# Engineering a nanobody against thioredoxin

The surface covered by this nanobody combines a C-terminal helix, neighbouring loops and part of the N-terminal region of a thioredoxin from Gammaproteobacteria. All structures and all effects described here, whether gains, losses or ties, are computational estimates rather than measurements.

Target: MHLVCSHCGAINRSPDDKDISAAKCGKCQEPIYSNSPIDLNDNTFYRYIEKNDLPVIVDFWASWCGPCKAMAPTFEKVASESDSILFAKVNTENAPSVSADAVIRSIPTLIFFHKGREIDRISGGLGEMQLKQWIMQSISKLGE

Starting nanobody: EVQLVESGGGLVQAGGSLRLSCVASGITLRFKTLAWYRQPPGNERDWVATIYSNLTAYADSVKGRFTVSRDNAKNTLYLQMNSLEPEDTATYYCWDLRYSIWGQGTLVTVSS

Predicted starting complex, target first:
């Protein structure tokens, strides 16, 4: 499968029978996979969403948004427990083009992407169980 | 190469039980996201159940009757199906999120 390096953005081929959490980027030698959500902006978003073979969940947030900041530790915890889904975040203050293209009307908004296509979205601050439930529902849509 | 092979299907009377197995090769099932789907004759494929991390979720039509589980030592995903109804008649598939691959399926026929 193909993965985008979380550090340098190079596209890497990961062997199908290897744990991606141990994989190193062929270009920069840093870990390809991050246990924490990575930051995306207008320059990095589309490559990450389109060129990863794994699904990507993106948290659209802003520094002035209390509910966004309240959810962030939960989002990080769930990311650390997942090995089949990539987690990212977009600060809407610093990514106006991406935010406009995604039609972000309220924050926080989570969008579940796979190979550049939006699979599902949900708005509002989520607790851990609600977030995991939404992820499970989004995963079920990939097999349809 | 990654391969999924389903088994355990067959003919069963309504109210009966079956246990389906999905054996994976070329991957480890630990920490993988795996699902069961079913395709009734002449219909589209429907989601049945998902296992993600330590969580499970079920389609409303099977809640309380079906249980998904995995055995990492045997590299096997299971679907325990109880209180089977004729509407459960379908070919059942396991599916792996990471590789977007399907098995060949196992047919379950529930007679009234």
């Amino acid at each position: 499968m193909h993965l985008v390096c979380s550090h340098c953005g190079a596209i890497n081929r990961s062997p199908d029978d290897k744990d991606i959490s141990a994989a190193k980027c062929g270009k920069c030698q840093e870990p390809i996979y991050s246990n924490s959500p990575i930051d995306l902006n207008d320059n990095t978003f589309y490559r990450y969403i389109e060129k990863n073979d794994l699904p990507v969940i993106v948290d659209f947030w802003a520094s002035w948004c209390g509910p966004c900041k309240a959810m962030a530790p939960t989002f990080e915890k769930v990311a650390s427990e997942s090995d089949s889904i990539l987690f990212a975040k977009v600060n809407t203050e610093n990514a106006p083009s991406v935010s406009a293209d995604a039609v972000i009307r309220s924050i926080p908004t989570l969008i579940f992407f796979h190979k550049g296509r939006e699979i599902d979205r949900i708005s509002g601050g989520l607790g851990e169980m609600q977030l995991k439930q939404w992820i499970m529902q989004s995963i079920s849509k990939l097999g349809e | 190469e990654v391969q999924l092979v389903e088994s355990g299907g067959g003919l069963v009377q309504a109210g009966g039980s079956l246990r389906l197995s999905c054996v994976a090769s070329g991957i480890t099932l630990r920490f993988k996201t795996l699902a069961w789907y079913r395709q009734p004759p002449g219909n589209e494929r429907d989601w049945v159940a998902t296992i993600y991390s330590n969580l499970t979720a079920y389609a409303d039509s099977v809640k309380g009757r079906f249980t998904v589980s995995r055995d990492n030592a045997k590299n096997t995903l299971y679907l325990q199906m109880n209180s089977l109804e004729p509407e459960d008649t379908a070919t059942y598939y396991c599916w792996d999120l990471r590789y977007s691959i399907w098995g060949q399926g196992t047919l379950v026929t529930v007679s009234s």

Numbering runs sequentially along each chain and follows no antibody scheme. Replacements are always in the nanobody, and each step is compared with the working design, the best so far.

## Step 1: A57Y + Y99F

The starting design has no reliable pose, so neither Ala57 in CDR2 nor Tyr99 in CDR3 has known partners. The pair is expected to make little difference and is dropped. Tyr57 lies against target Met136 and Gln137, and Phe99 against target Asp16, without evident benefit.

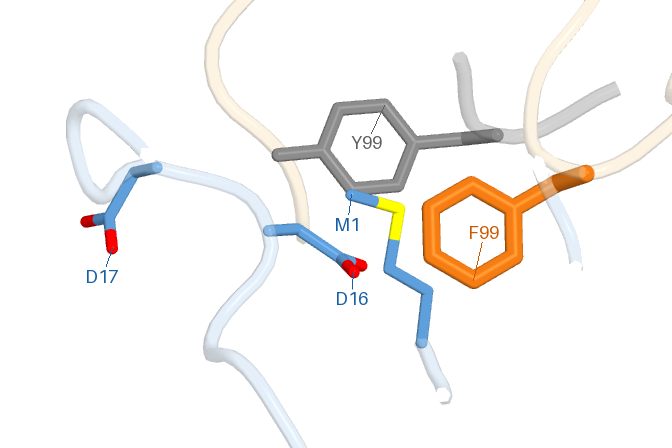
Y99F near target Met1, Asp16 and Asp17, with the old side chain gray, the new one orange and target residues blue. Here and below, any dashes link polar atoms that lie close in one sampled model; the text follows the consensus of the predictions, so the two can differ.

## Step 2: R30A + T50S

Arg30 in CDR1 and Thr50 in CDR2 likewise have no assignable contacts. Shortening both is expected to be roughly neutral. The pose remains uncertain, and the starting sequence stays.

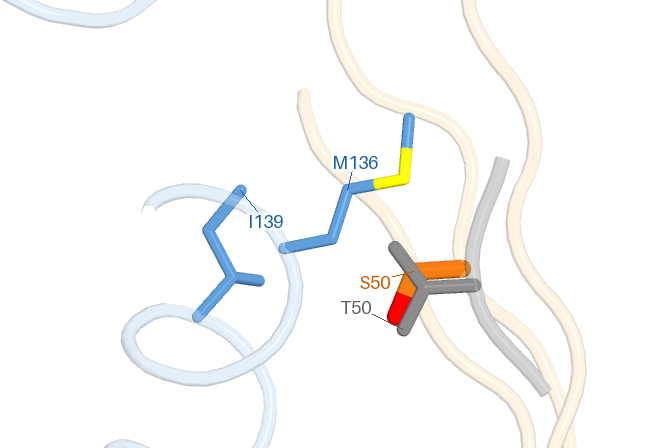
T50S with target Met136 and Ile139.

## Step 3: F31H + Y52M

Two aromatic residues without defined partners, Phe31 in CDR1 and Tyr52 in CDR2, are exchanged. This is expected to help, and gives a new working design. Met52 settles against Lys132, Ile135 and Met136 of the target helix, while His31 grazes target Asp83. Flexible methionine may fit here better than a ring, although the two contributions cannot be separated.

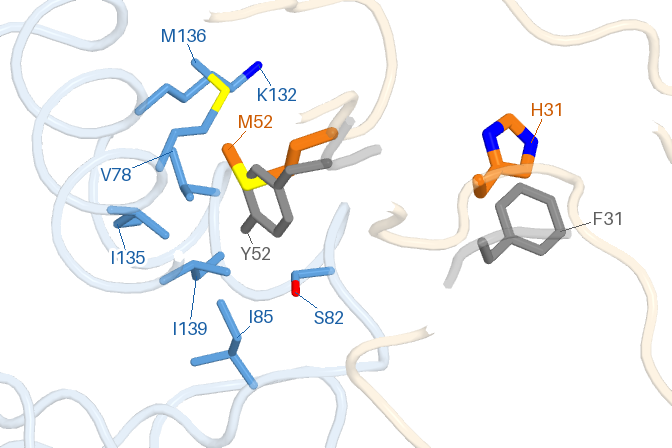
Y52M and F31H with target residues including Lys132, Ile135 and Met136.

## Step 4: M52F + A57I

Met52 rests on that helical patch, and Ala57 on target Met136. Bulkier replacements are expected to hurt, so they are discarded. No dependable pose remains, possibly because the ring or the branched chain crowds the helix.

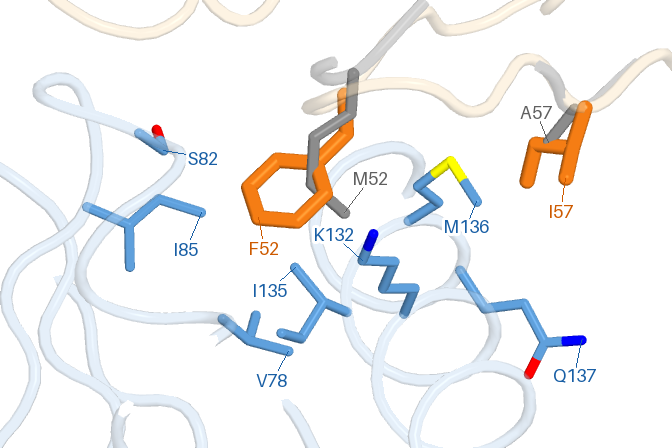
M52F and A57I with target residues including Lys132, Ile135 and Met136.

## Step 5: T33W + R98H

Thr33 in CDR1 touches target Ile139; Arg98 in CDR3 contacts target Ile20 and forms a salt bridge with Asp83. The changes are expected to hurt and are not kept. The pose again becomes uncertain. Tryptophan may be too large, and mostly neutral histidine is a poor substitute in an ion pair.

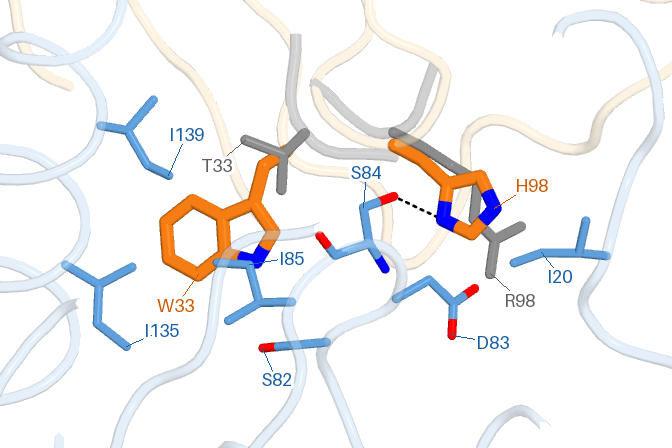
R98H and T33W with target residues including Ile20, Asp83 and Ile139.

## Step 6: H31W + K32N

In CDR1, His31 only brushes target Asp83, with which Lys32 forms a salt bridge. Replacing both is expected to help, and both are retained.

Trp31 lies against target Lys18 and Asp19, and Asn32 lightly touches Ser84. The interface shifts: Met52 trades target Lys132 and Ile135 for Ile85, which the nanobody's Leu97 leaves. Thr33 and Ser53 gain hydrogen bonds to target Ser84 and Asp83, respectively. These bonds and the broad indole ring plausibly outweigh the lost salt bridge.

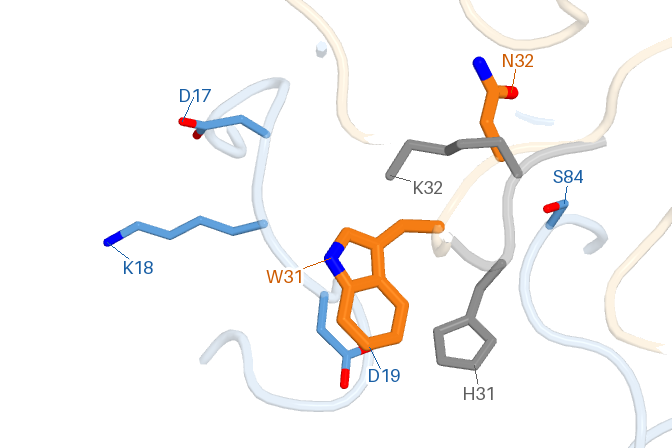
H31W and K32N, with the old binder laid onto the new pose, beside target Asp17, Lys18, Asp19 and Ser84.

## Step 7: R30K + R98A

Arg30 skims target Asp83, while Arg98 now contacts target Met1 and hydrogen-bonds to the Asp16 backbone. The replacements are expected to help and join the working design.

Lys30 still skims Asp83, and Ala98 keeps the Met1 contact. Trp31 leaves target Lys18, but its backbone bonds to Ser84. The nanobody's Val2 reaches target Asp16, and Ser53 bonds to the target Glu81 backbone. Removing bulk may let the loops seat better.

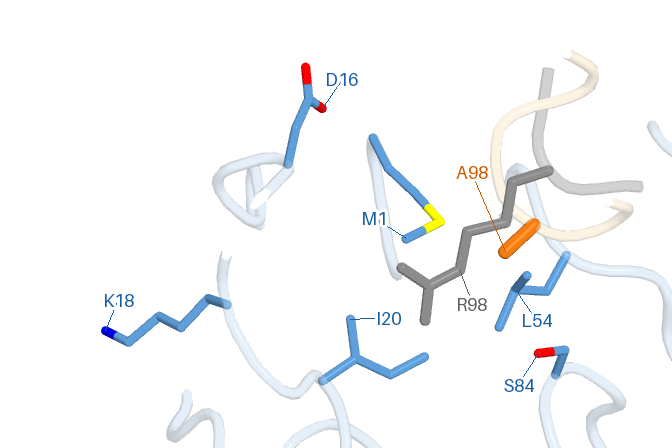
R98A with target residues including Met1, Asp16 and Ser84.

## Step 8: S53V + L97R

Ser53 in CDR2 hydrogen-bonds to target Glu81 and Asp83. Leu97 in CDR3 nestles among target Pro55, Ile139 and Leu142. This combination is expected to hurt badly and is rejected. No reliable pose survives. Valine lacks serine's hydroxyl, and arginine brings charge to a hydrophobic patch; either could be responsible.

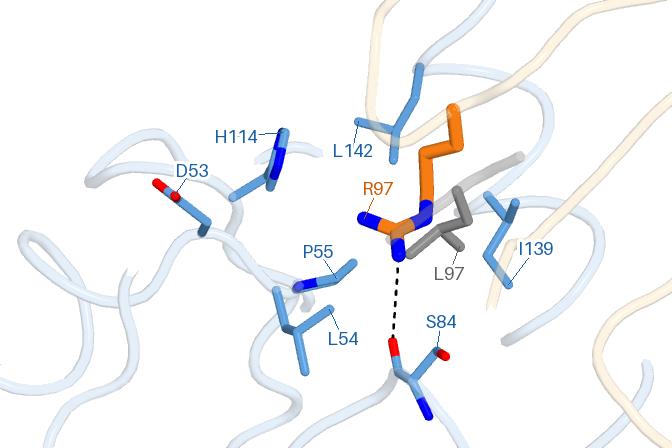
L97R with target residues including Pro55, Ile139 and Leu142.

## Step 9: I27V + N32R

Both CDR1 residues make only light contact, Ile27 with target Asp16 and Asn32 with Ser84. The pair is expected to hurt, leaving the working design unchanged. Val27 still grazes Asp16, and Arg32 brushes target Met1, Asp16 and Ser84 without a salt bridge. These contacts do not explain the loss.

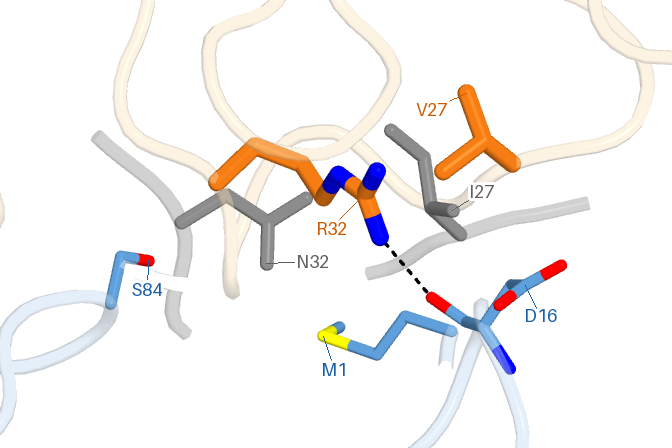
N32R and I27V with target Met1, Asp16 and Ser84.

## Step 10: A57G + Y99R

Ala57 touches target Met136. Tyr99 lies against target Met1 and Asp16, bonding to the latter's backbone. Together the replacements are expected to help, and they carry forward.

Arg99 preserves the backbone bond and adds a salt bridge to Asp16, a likely source of the gain. Gly57 barely reaches Met136, Thr33 leaves target Ile139, and Ser53 loses its bonds to target Asp83.

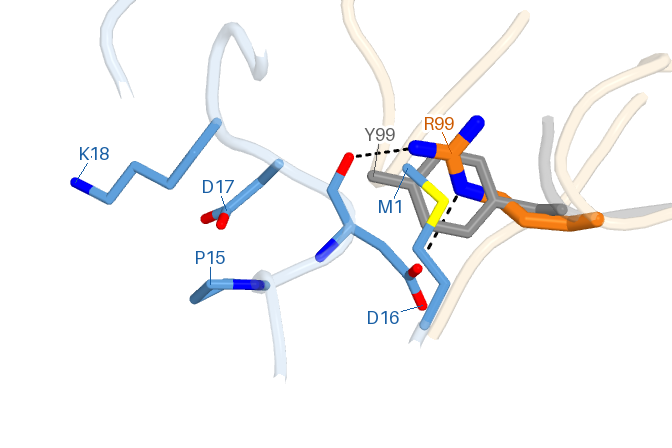
Y99R with target residues including Met1 and Asp16.

## Step 11: W31G + R99K

Trp31 now covers target Lys18 and Asp19, hydrogen-bonding to Asp19, while Arg99 engages Asp16. These replacements are expected to hurt and are set aside. Gly31 makes only glancing contacts, and Lys99 keeps the salt bridge without the backbone bond. Losing the ring's surface probably contributes.

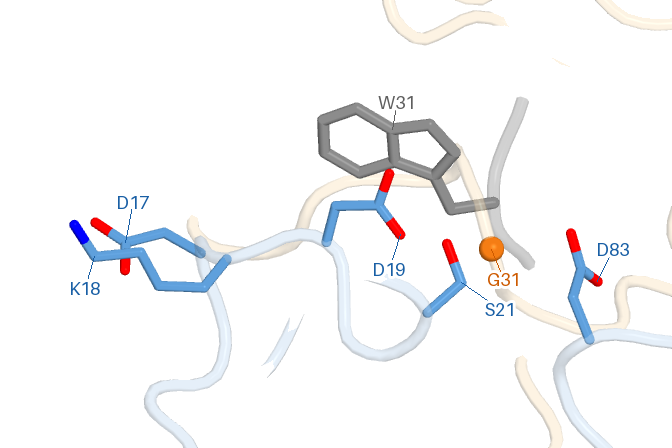
W31G with target residues including Lys18 and Asp19.

## Step 12: T33I + R99Y

Thr33 bonds to the target Asp83 backbone and, through its own backbone, to Ser84; Arg99 pairs with target Asp16. The changes are expected to hurt severely, and neither stays. Ile33 rests against target Ser84, Ile85 and Ile139, while Tyr99 retains the Asp16 backbone bond but no salt bridge. Nonpolar packing apparently fails to repay the lost polar interactions.

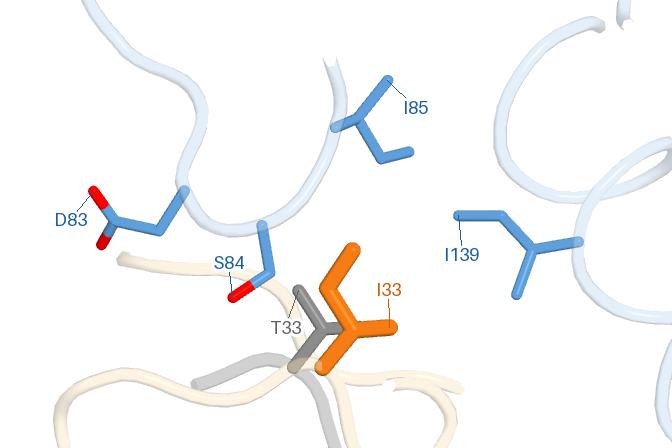
T33I with target Asp83, Ser84, Ile85 and Ile139.

## Step 13: W31F + R99V

The residues facing target Lys18, Asp19 and Asp16 change again. This pair is expected to hurt greatly and is discarded. Phe31 contacts Asp19 and makes a backbone bond to target Ser84, but misses Lys18. Val99 merely touches Asp16. Neither side chain can donate a hydrogen bond, a probable handicap beside aspartates.

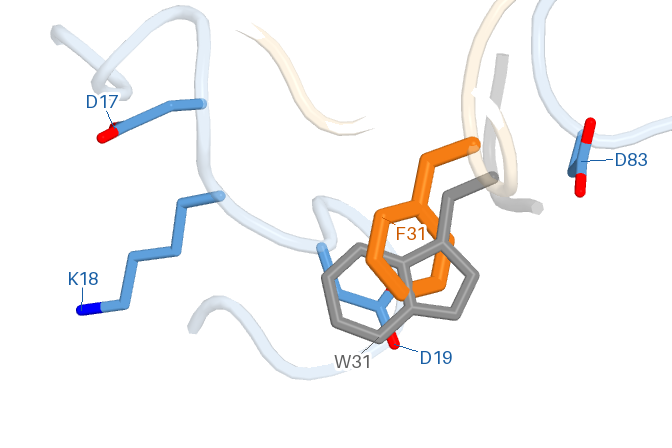
W31F with target residues including Lys18 and Asp19.

## Step 14: S53D + R99Q

Ser53 bonds to the target Glu81 backbone, and Arg99 holds Asp16. Exchanging them is expected to hurt, so both remain. Asp53 of the nanobody bonds to target Ser82, Ser84 and the Asp83 backbone, but sits near Asp83's negative charge. Gln99 bonds to Asp16 without an ion pair. Poorer charge matching may outweigh the added bonds.

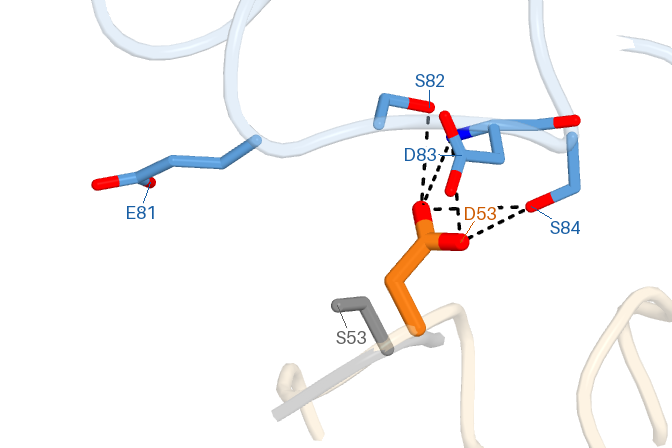
S53D with target Glu81, Ser82, Asp83 and Ser84.

## Step 15: A98G + R99K

Ala98 lightly touches target Met1, Asp53, Leu54 and Ser84, next to the Arg99 salt bridge. The pair is expected to hurt and is not adopted. Gly98 has no persistent contact, and Lys99 again keeps the salt bridge but loses the backbone bond. Arginine's extra hydrogen-bonding capacity may matter, though glycine could also loosen CDR3.

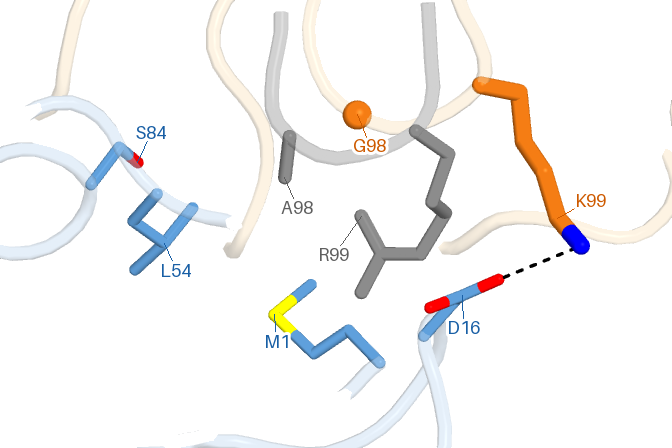
R99K and A98G with target Met1, Asp16, Leu54 and Ser84.

## Step 16: T28N + S53A

Thr28 in CDR1 has no lasting partner, and Ser53 bonds to the target Glu81 backbone. The replacements are expected to help and enter the working design. Asn28 grazes target Asp16, and the Ala53 backbone bonds to Asp83, although Arg99 loses its bond to the Asp16 backbone. A small, uncharged residue at 53 may suffice, with no hydroxyl needed.

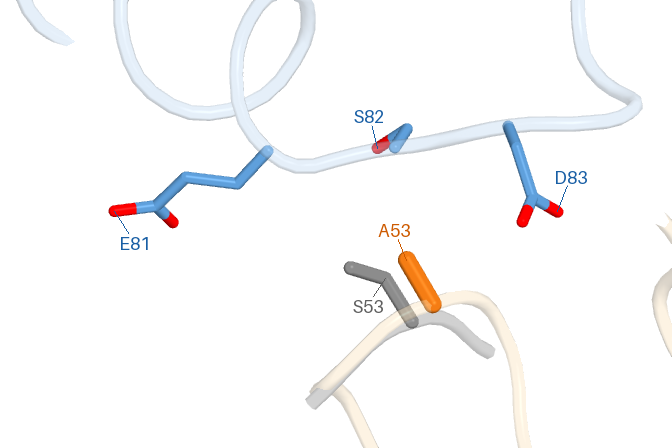
S53A with target Glu81, Ser82 and Asp83.

## Step 17: N28Q + T33I

Asn28 brushes target Asp16, and Thr33 hydrogen-bonds to Asp83 and Ser84. These changes are expected to hurt and are dropped. Gln28 grazes target Asp17. Ile33 again exchanges hydrogen bonds for packing on target Ser84, Ile85 and Ile139, and Ala53 loses its bond to Asp83. A second loss involving T33I suggests that the threonine hydroxyl matters.

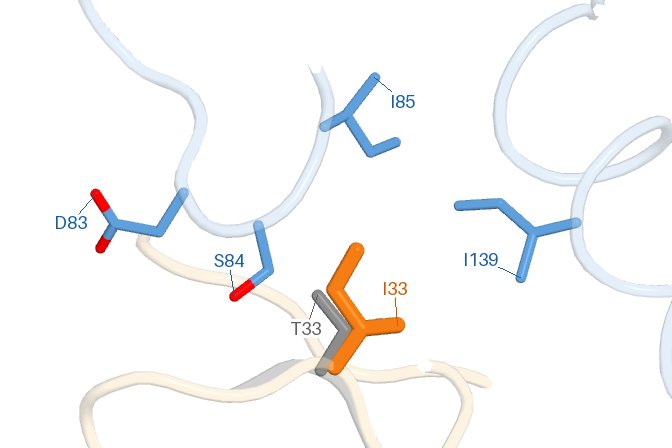
T33I with target Asp83, Ser84, Ile85 and Ile139.

## The resulting design

The best design is that of step 16, carrying T28N + R30K + F31W + K32N + Y52M + S53A + A57G + R98A + Y99R. It is predicted to be far better than the start, with a confidently modelled interface.

Final nanobody: EVQLVESGGGLVQAGGSLRLSCVASGINLKWNTLAWYRQPPGNERDWVATIMANLTGYADSVKGRFTVSRDNAKNTLYLQMNSLEPEDTATYYCWDLARSIWGQGTLVTVSS

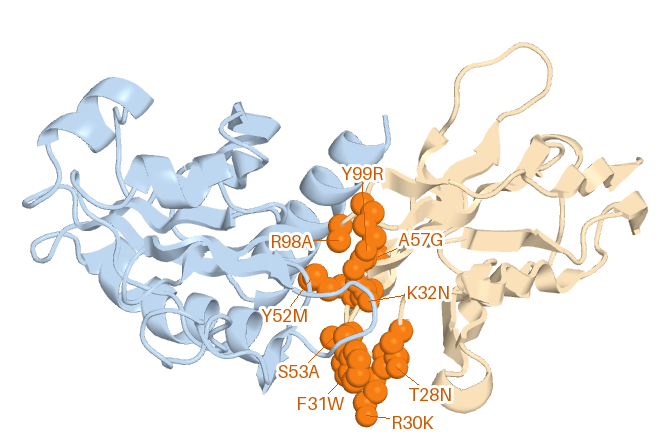
The whole final complex, with the target pale blue, the nanobody pale orange and side chains that differ from the start as orange spheres.

## What this target wants from a binder

At the target's N-terminal loop, the predictions favor arginine at nanobody position 99, paired with Asp16, and tryptophan at 31, covering Lys18 and Asp19. At the target's Ser82 to Ser84 loop, they favor hydrogen-bonding threonine at 33, flexible methionine at 52 and a small, uncharged residue at 53. Positions 57 and 98 also do well when small.

The target's C-terminal helix appears to suit nonpolar and aromatic partners. Nanobody Leu97 meets target Ile139 and nearby Pro55, Thr50 meets Met136, and Leu55 meets Lys132. Trp95 and framework residues Tyr37, Trp47 and Trp102 cover the target from Ser140 to Gly143.

Because replacements always come in pairs, individual preferences remain inferences. The predictions argue against charge at nanobody position 97, an acid at 53, bulky hydrophobic groups at 33, a smaller residue at 31, and giving up arginine at 99.